# Side-chain swaps in a nanobody against a grass squalene cyclase domain protein

Target, a squalene cyclase C-terminal domain-containing protein from Poaceae: MTARIRKSVLNPSETFLNIVVDHPSVECTSSALQTLAMFRELYPGYRDEEIEKCIKGGSKFIENKQRKDGAWFGSWGVCFTNGTLFAVKGLVSAGRTYENSSSIRKACSFLLSKQLSTGGWGETYPSSANAVYAGTGRPHAVNTAWAMLSLIYAGQVERDPEPLYRAAKELINMQLESGEFPQQEHVGSFNCSFYFNYGNYRNLFPIWALGEFRSRLLAEKKRNNGHD

Starting nanobody: QVQLQESGGGLEQAGDSLRLSCAASGLKFRYYNVGWFRQAPGKEREFVAYIGTPDDTTYYTNSVKGRFTISRDNAKNTVYLQMNSLKPEDTAVYYCARLRVYYYYLHAEYYAYWGQGTQVTVSS

Co-folded model of the target and the binder:
């Protein structure tokens, strides 16, 4: 029996629990897909039909939540860039590719259409508040990393790495002498009620995106030169 | 324990046809993405063909497109590579493997459960 959460705007713990429990999200479904896909790799043959049914259902849920512009709304981060990362990673873990999925193709088109001339992305919190993409025109390291990761999982390195080179250059140019990335506008969102920064996001995601790009680029170069 | 086993290789003349089989134990191919690779002497493994879930979408490297066909028989738990119009350049050891989650199908390093391979030799 799912407990109904009291409406109490005066209790932050109850407000947090209410948002998490009562508002199913693309992020949660994507995390479940990723977990089930990895579990199936570790334990092949274990409850295959049940896992497949869950993967199909979760994939359909994510696909049904895609907006006409190709994005997904992010409930836990700002906003369409974040939601699109989770949706793409979940769908890719379930077997979707750029070539077999209109959802993935639309997602790539959306992200590329929002890339700044400087190479980065700069989505801002009004996207969450108004449910319409809003950008500052200035690059944000976390948004840029999220867009890069989405495109990388969708096979952008192998199709045309040029947008990713531009994004990587912008991330590297943002990196401080200390090796950290700057504190910028808040990219955390709590059901459009609060905006904040998650502790290490400014360093975690840029390093992750650059590392993943390098890894995929090296693999692609090895394939193209695969005679050595 | 997962094991993949290639079979069906042999010596053929240019223009001939040959069908390779990849049989699996410990997993059901219907739930996984499978690729064929080949390795000529002194070369790295190169991508040949791919068949993926959910819709049995197939992809081929340009040099075999139109000549090779990958297919899946879920009842026999087997993936096939039908190779028509063979050329001497097709001479290689052919391998099947399963694609890992999150990875792009073109790169051999992203595959697991490699079989031992089957030799295909095409003479002029």
């Amino acid at each position: 029996m799912t407990a109904r959460i009291r409406k109490s705007v005066l209790n932050p713990s109850e407000t947090f629990l209410n948002i998490v429990v009562d508002h199913p999200s693309v992020e949660c479904t994507s995390s479940a897909l990723q977990t089930l896909a990895m579990f199936r790799e570790l334990y092949p043959g274990y409850r295959d039909e049940e896992i497949e049914k869950c993967i199909k259902g979760g994939s359909k849920f994510i696909e049904n939540k895609q907006r006409k512009d190709g994005a997904w709304f992010g409930s836990w981060g700002v906003c369409f860039t974040n939601g699109t990362l989770f949706a793409v990673k979940g769908l890719v873990s379930a077997g979707r590719t750029y070539e077999n999925s209109s959802s993935i193709r639309k997602a790539c088109s959306f992200l590329l259409s929002k890339q700044l001339s400087t190479g980065g992305w700069g989505e801002t919190y009004p996207s969450s508040a108004n449910a319409v993409y809003a950008g500052t025109g200035r690059p944000h390291a976390v948004n840029t990393a999220w867009a890069m990761l989405s495109l990388i999982y969708a096979g952008q390195v192998e199709r045309d790495p040029e947008p990713l080179y531009r994004a990587a250059k912008e991330l590297i140019n943002m990196q401080l002498e200390s090796g950290e990335f700057p504190q910028q506008e808040h990219v955390g969102s709590f059901n459009c009620s609060f905006y904040f920064n998650y502790g290490n996001y400014r360093n975690l995601f840029p390093i992750w995106a650059l590392g993943e790009f390098r890894s995929r680029l090296l693999a692609e170069k090895k394939r193209n030169n695969g005679h050595d | 324990q997962v094991q993949l086993q290639e079979s069906g290789g042999g010596l053929e003349q240019a223009g001939d046809s040959l069908r390779l089989s990849c049989a699996a134990s410990g997993l059901k191919f219907r739930y996984y993405n499978v690729g064929w690779f080949r390795q000529a002497p002194g070369k790295e493994r190169e991508f040949v063909a791919y068949i993926g879930t959910p819709d049995d979408t197939t992809y081929y490297t340009n040099s075999v497109k139109g000549r090779f066909t990958i297919s899946r028989d879920n009842a026999k738990n087997t993936v096939y590579l039908q190779m028509n119009s063979l050329k001497p350049e097709d001479t290689a050891v052919y391998y099947c493997a399963r694609l890992r989650v999150y990875y792009y199908y073109l790169h051999a390093e992203y595959y697991a459960y490699w079989g031992q391979g089957t030799q295909v030799t095409v003479s002029s």

The site is largely helical. The nanobody's CDR1 lies against target Arg40 and the acidic Asp48 and Glu52, while CDR2 meets the loop around target Thr97. CDR3 reaches from target Gln34, Met38 and Glu41 to the helix bearing Arg216 and Ala219.

All structures and changes in binding described here are predictions, not measurements. Numbering is sequential along each chain and follows no antibody scheme. Each candidate carries one or more nanobody swaps and is compared with the template, the best design up to that point.

## P54V

Pro54 in CDR2 only grazes target Gly95, Arg96 and Asn100. With valine in its place, predicted binding is greatly improved, and the candidate becomes the template.

Val54 packs against all three residues. Its branched side chain probably fits this target loop more closely, and removing the proline ring may let CDR2 settle. Elsewhere, nanobody Tyr102 gains a hydrogen bond to target Gln34.

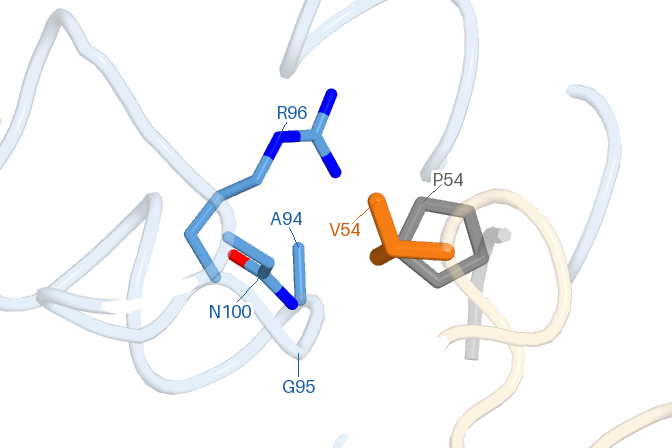
P54V beside target Gly95, Arg96 and Asn100, with the old side chain in gray, the new one in orange and target residues in blue. Throughout, dashed lines are the polar contacts of just the one model drawn; the text goes by what most predictions agree on, which may be fewer bonds.

## G26R + Y32R + Y102F

In CDR1, Gly26 brushes target Pro44, while Tyr32 packs on target Arg40 and hydrogen-bonds to its backbone. Tyr102 in CDR3 sits among target Gln34, Met38, Lys89, Ser93 and Tyr153. The combination is predicted to be harmful and is dropped.

Arg32 forms a salt bridge with target Asp48, but trades the tyrosine's contacts for a positive charge close to Arg40, a plausible cost. Arg26 makes little contact, and Phe102 loses the Gln34 hydrogen bond and Tyr153 packing. The three effects cannot be separated.

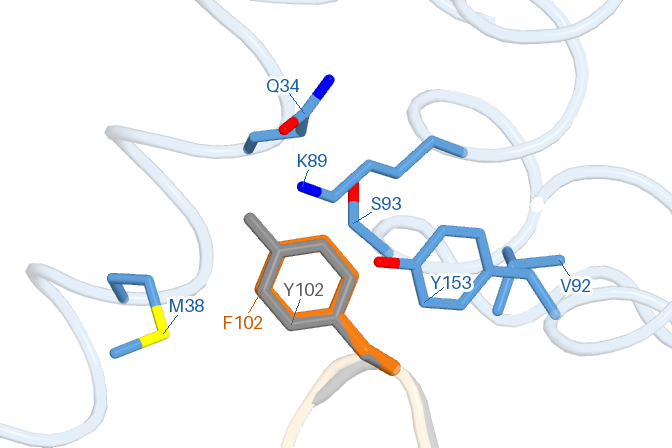
Y102F among target Gln34, Met38, Lys89, Ser93 and Tyr153.

## N33Q + Y110F + Y113W

Asn33 in CDR1 skims target Gly95. In CDR3, Tyr110 rests on target Arg216 and Ala219, and Tyr113 grazes Glu41. Predicted binding is essentially unchanged, so the template stays.

Gln33 remains marginal, and Phe110 keeps the same packing, suggesting that the hydroxyl there is dispensable. Trp113 packs on target Glu41 and Pro44 without a net benefit to the candidate.

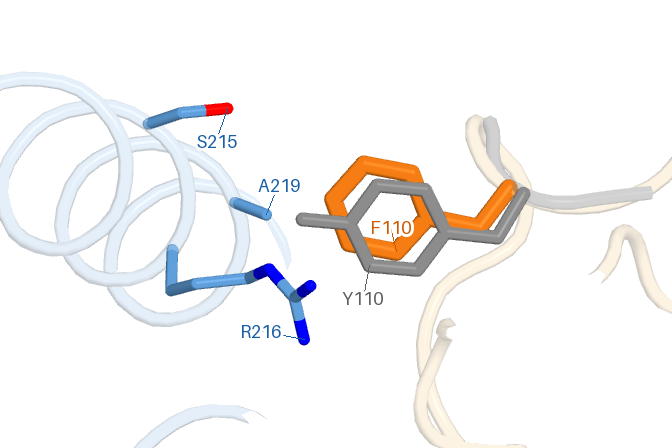
Y110F next to target Ser215, Arg216 and Ala219.

## R98Y

Arg98, at the base of CDR3, packs on target Glu41 and forms a salt bridge with it. Tyrosine here gives lower predicted affinity and is not kept.

The ring still packs on Glu41 but cannot pair with its charge. Nanobody His107 gains hydrogen bonds to target Glu158 and the Ala219 backbone, which apparently do not make up for the lost salt bridge.

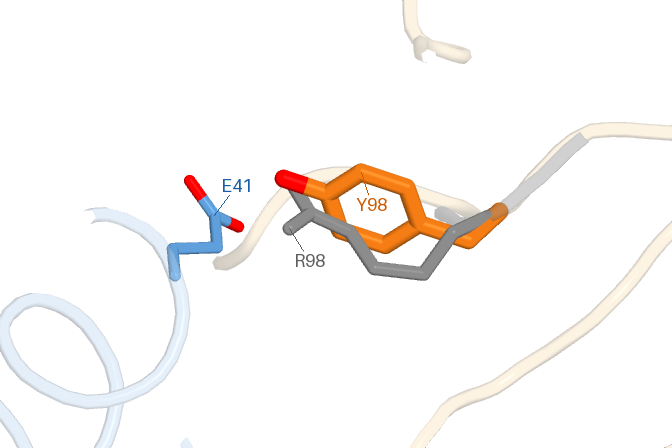
R98Y beside target Glu41.

## Y59R + V101L

Tyr59 in CDR2 packs on target Glu99 and hydrogen-bonds to Thr97 and the Asn100 backbone. Val101 in CDR3 nestles against target Ala37, Met38 and Ser93, with a backbone hydrogen bond to Glu41. The pair is predicted to be very harmful and is discarded.

No reliable binding pose emerges, so new contacts are unknown. Leucine may crowd the space that valine fills, or arginine may fail to reproduce the tyrosine's interactions.

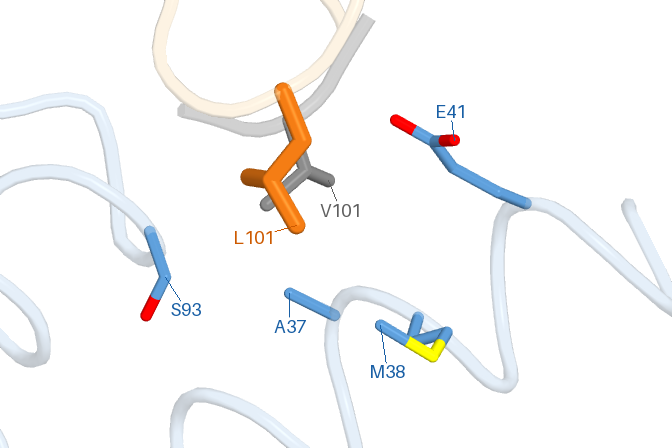
V101L among target Ala37, Met38, Glu41 and Ser93.

## T57S

Thr57 in CDR2 packs on target Asn100. The swap to serine is predicted to be harmless but brings no advantage, and the template keeps threonine.

Ser57 hydrogen-bonds to Asn100 instead. Light packing and an exposed hydrogen bond seem to be worth about the same here.

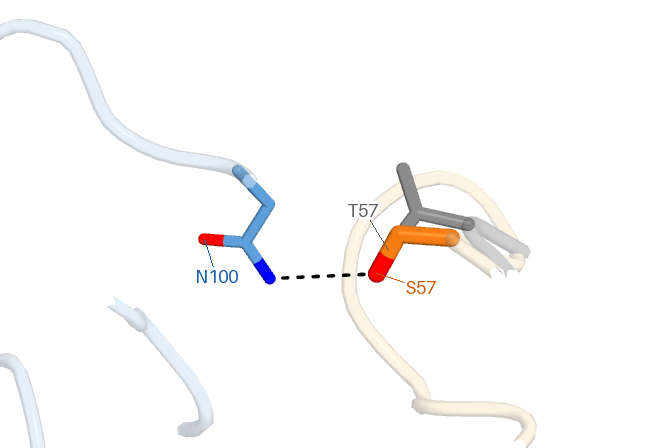
T57S beside target Asn100.

## G26H + Y32M + Y103F

Gly26 lies at the edge of target Pro44, Tyr32 holds target Arg40, and Tyr103 in CDR3 packs on target Arg216. Predicted binding is sharply reduced, and the template is retained.

Neither His26 nor Met32 makes a stable contact, and Phe103 only brushes Arg216. Nanobody Tyr31 loses its backbone hydrogen bond to Arg40, and Arg98 its salt bridge. Tyr32 may help seat this whole region, although it is never swapped alone.

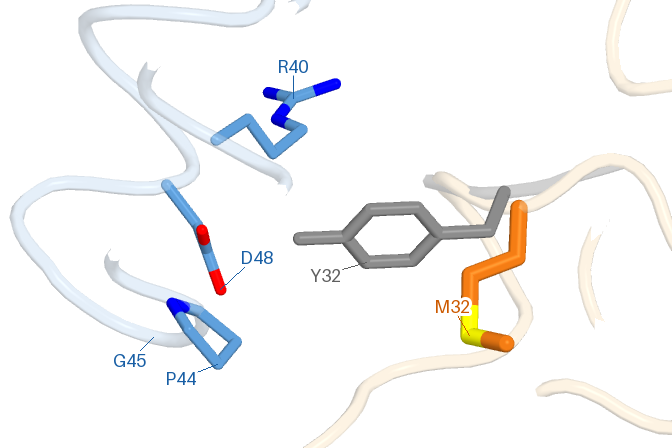
Y32M near target Arg40, Pro44, Gly45 and Asp48.

## V54A + L106E + Y113G

Val54 packs on target Gly95, Arg96 and Asn100. In CDR3, Leu106 lies on target Glu158 and Arg223, and Tyr113 is just within reach of Glu41. Predicted affinity is far lower, and none of the swaps is kept.

The complex cannot be modelled with confidence. Alanine could give up the valine's packing, glutamate could be repelled by Glu158, and glycine could loosen the base of CDR3.

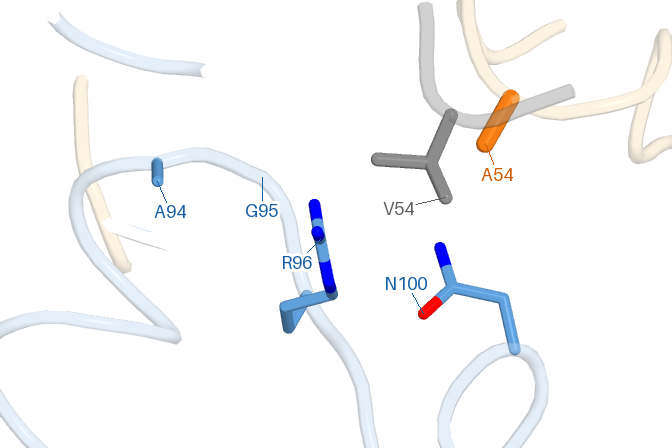
V54A beside target Ala94, Gly95, Arg96 and Asn100.

## Y31F + N33Q + Y102F

Tyr31 in CDR1 packs on target Arg40, Asp48 and Glu52, with a backbone hydrogen bond to Arg40. Asn33 skims target Gly95, and Tyr102 hydrogen-bonds to Gln34 within its pocket. Together the swaps are predicted to be helpful, giving a new template.

Phe31 keeps its predecessor's contacts and adds target Glu49, while nanobody Lys28 and Arg30 gain salt bridges to Asp48 and Glu49. Phe102 retains the pocket packing, Tyr153 included, without the Gln34 bond, and Gln33 stays marginal. A closer fit of CDR1 to the acidic patch is a likely reason, but no single swap can be credited.

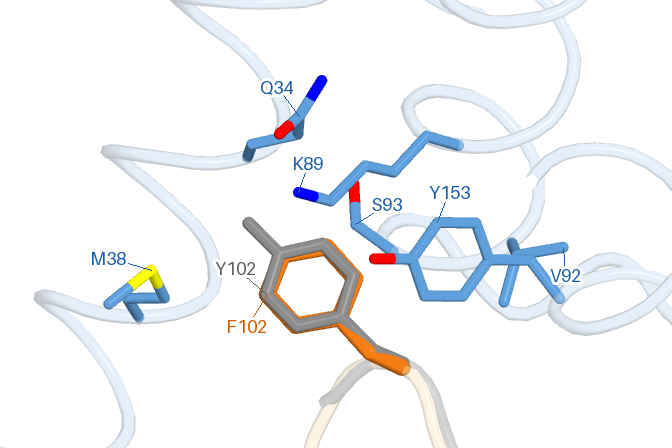
Y102F with target Gln34, Met38, Lys89, Val92, Ser93 and Tyr153.

## Y50N + H107K

Tyr50 in CDR2 lightly touches target Gly95 and Thr97. His107 in CDR3 packs on target Glu158, Ala219 and Arg223 and hydrogen-bonds to Glu220. This candidate has reduced predicted binding and is set aside.

Asn50 makes no lasting contact. Lys107 gains a salt bridge to Glu158 and a hydrogen bond to the Arg216 backbone, but leaves Glu220 and Arg223, and nanobody Leu106 also loses Arg223. Weaker contact with that helix may outweigh the new charge pair, though Y50N could contribute.

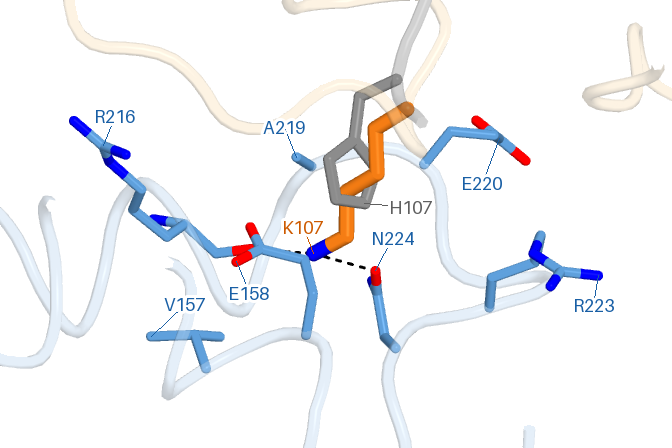
H107K near target Glu158, Arg216, Ala219, Glu220 and Arg223.

## F31Y + Y105P + Y110D

Phe31 covers target Arg40 and the acidic patch. In CDR3, Tyr105 packs on target Glu99, and Tyr110 on Arg216 and Ala219. The set is predicted to be strongly harmful and is not adopted.

No dependable pose is found. Earlier templates accommodate Tyr31, so suspicion falls mainly on CDR3, where proline restricts the backbone and aspartate replaces a packing ring with a small charged group.

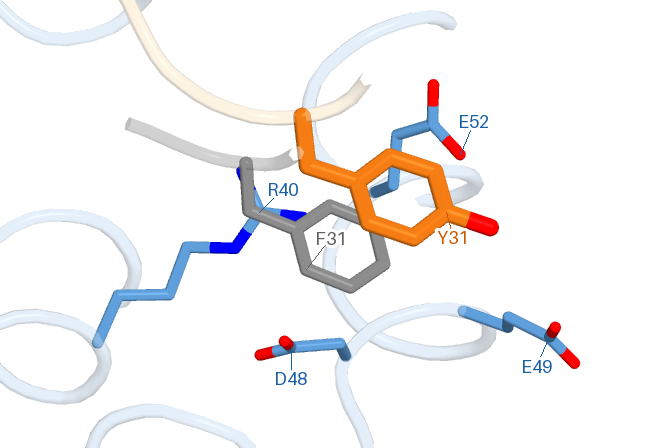
F31Y beside target Arg40, Asp48, Glu49 and Glu52.

## G26E + Y50I + R98S

Gly26 and Tyr50 have only glancing contacts, with target Pro44 and with Gly95 and Thr97 respectively, whereas Arg98 pairs with target Glu41. Predicted affinity is much lower, leaving the template in place.

Glu26 stays peripheral, and Ile50 and Ser98 lose steady contact. Nanobody Arg100 and Tyr113 now engage Glu41, but neither restores the salt bridge. Given the R98Y result, that loss probably explains part of the decline.

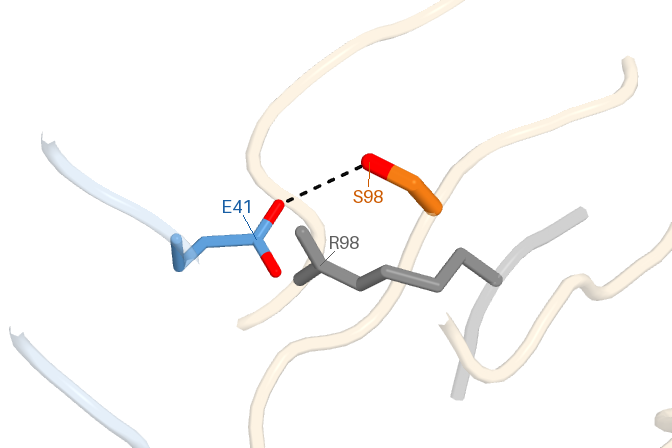
R98S beside target Glu41.

## L99K

Leu99 in CDR3 makes only faint contact with target Glu41. Lysine leaves predicted binding about unchanged and is not carried forward.

Lys99 is equally remote and forms no salt bridge, suggesting that a positive charge needs the right placement to help. Nanobody Lys28 loses its pairing with target Asp48, and Tyr105 its packing on Glu99, at no evident cost.

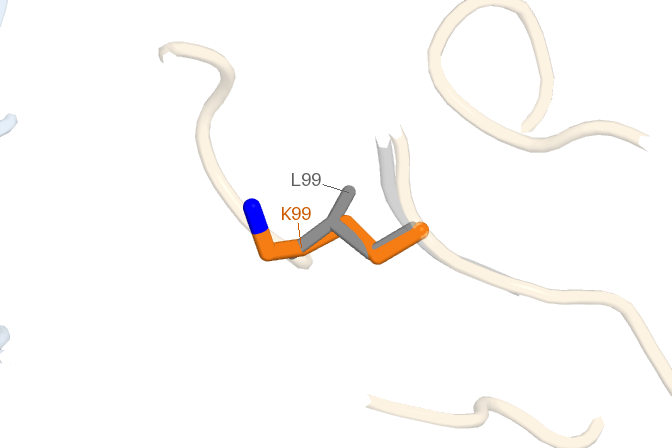
L99K, with no target residue near enough to be drawn.

## V101W

Val101 packs on target Glu41 and Ser93, and its backbone hydrogen-bonds to Glu41. Tryptophan is predicted to be very harmful, so valine stays.

Trp101 keeps the backbone bond and spreads onto target Gln34, Ala37 and Met38, while nanobody Phe102 loses Gln34 and Met38. The large ring appears to displace its neighbor. A size limit here would also fit the result for the candidate containing V101L.

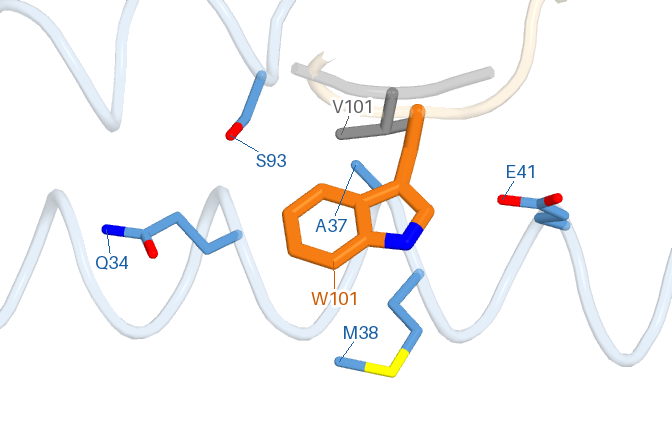
V101W among target Gln34, Ala37, Met38, Glu41 and Ser93.

## K28Y + F31L + T53K

In CDR1, Lys28 pairs with target Asp48, and Phe31 packs on Arg40 and the acidic patch. Thr53 in CDR2 brushes target Ala94 and Gly95. Predicted binding is greatly reduced, and the candidate is dropped.

Without a trustworthy pose, the cause is uncertain. The swaps remove a positive charge and a flat ring from the acidic patch, and place a long side chain near the target backbone.

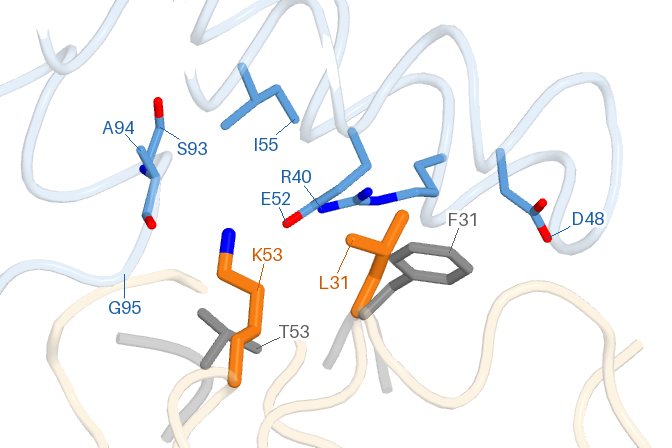
F31L and T53K, overlaid on the template's pose, near target Arg40, Asp48, Glu52, Ala94 and Gly95.

## T53N + Y104N

Thr53 grazes target Ala94 and Gly95. Tyr104 in CDR3 hydrogen-bonds to target Glu99 and packs on Gly155 and Glu158. Predicted affinity is higher, and this candidate becomes the template.

Asn53 hydrogen-bonds to the Ala94 backbone, a natural partner for a short amide. Asn104 keeps only the Glu158 contact, but nanobody Tyr105 takes over hydrogen bonding to Glu99, and Lys28 gains a salt bridge to target Glu49. These gains seem to outweigh the losses, which include nanobody His107's bond to Glu220; either swap could be responsible.

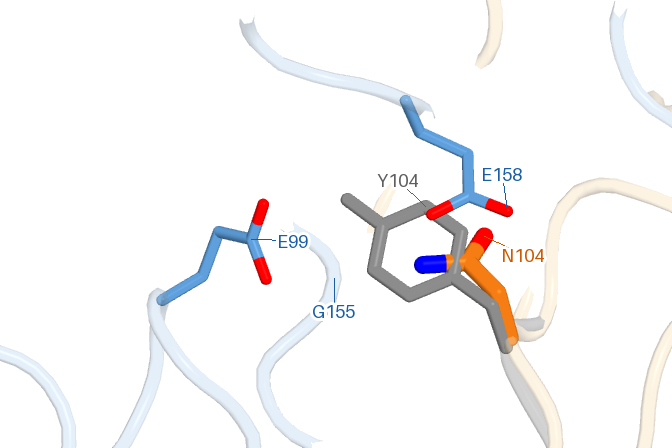
Y104N near target Glu99, Gly155 and Glu158.

## The resulting design

The best design overall carries Y31F + N33Q + T53N + P54V + Y102F + Y104N. Its interface is modelled with confidence, and its predicted affinity is far higher than that of the starting nanobody.

Final sequence: QVQLQESGGGLEQAGDSLRLSCAASGLKFRFYQVGWFRQAPGKEREFVAYIGNVDDTTYYTNSVKGRFTISRDNAKNTVYLQMNSLKPEDTAVYYCARLRVFYNYLHAEYYAYWGQGTQVTVSS

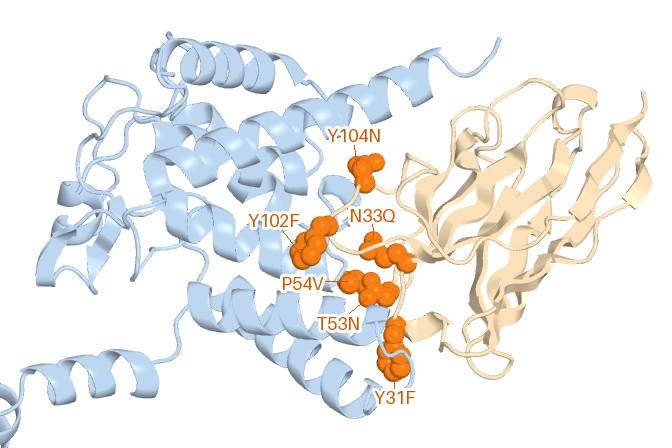
The whole final complex, with the target in pale blue, the nanobody in pale orange and side chains that differ from the start as orange spheres.

## What the target wants from a binder

The best-supported preferences come from single swaps. The predictions favor valine at nanobody position 54 against target Gly95 and Arg96, arginine at 98 paired with target Glu41, and a compact side chain at 101 that leaves room for the ring at 102 beside target Gln34 and Met38.

Combined swaps point, less firmly, to aromatic residues at nanobody positions 31 and 32 around target Arg40, with Lys28 and Arg30 facing target Asp48 and Glu49. They also favor a short amide at 53 for the target's Ala94 backbone, and retaining nanobody Tyr59, Tyr105, Leu106, His107 and a ring at 110. Positions 57 and 99 tolerate the swaps tried, and 104 need not be aromatic.

The predictions argue against bulk at 101 and loss of the charge at 98, and more tentatively against like charges facing target Arg40 or Glu158. An added contact is no guarantee of better predicted binding when it costs an established one.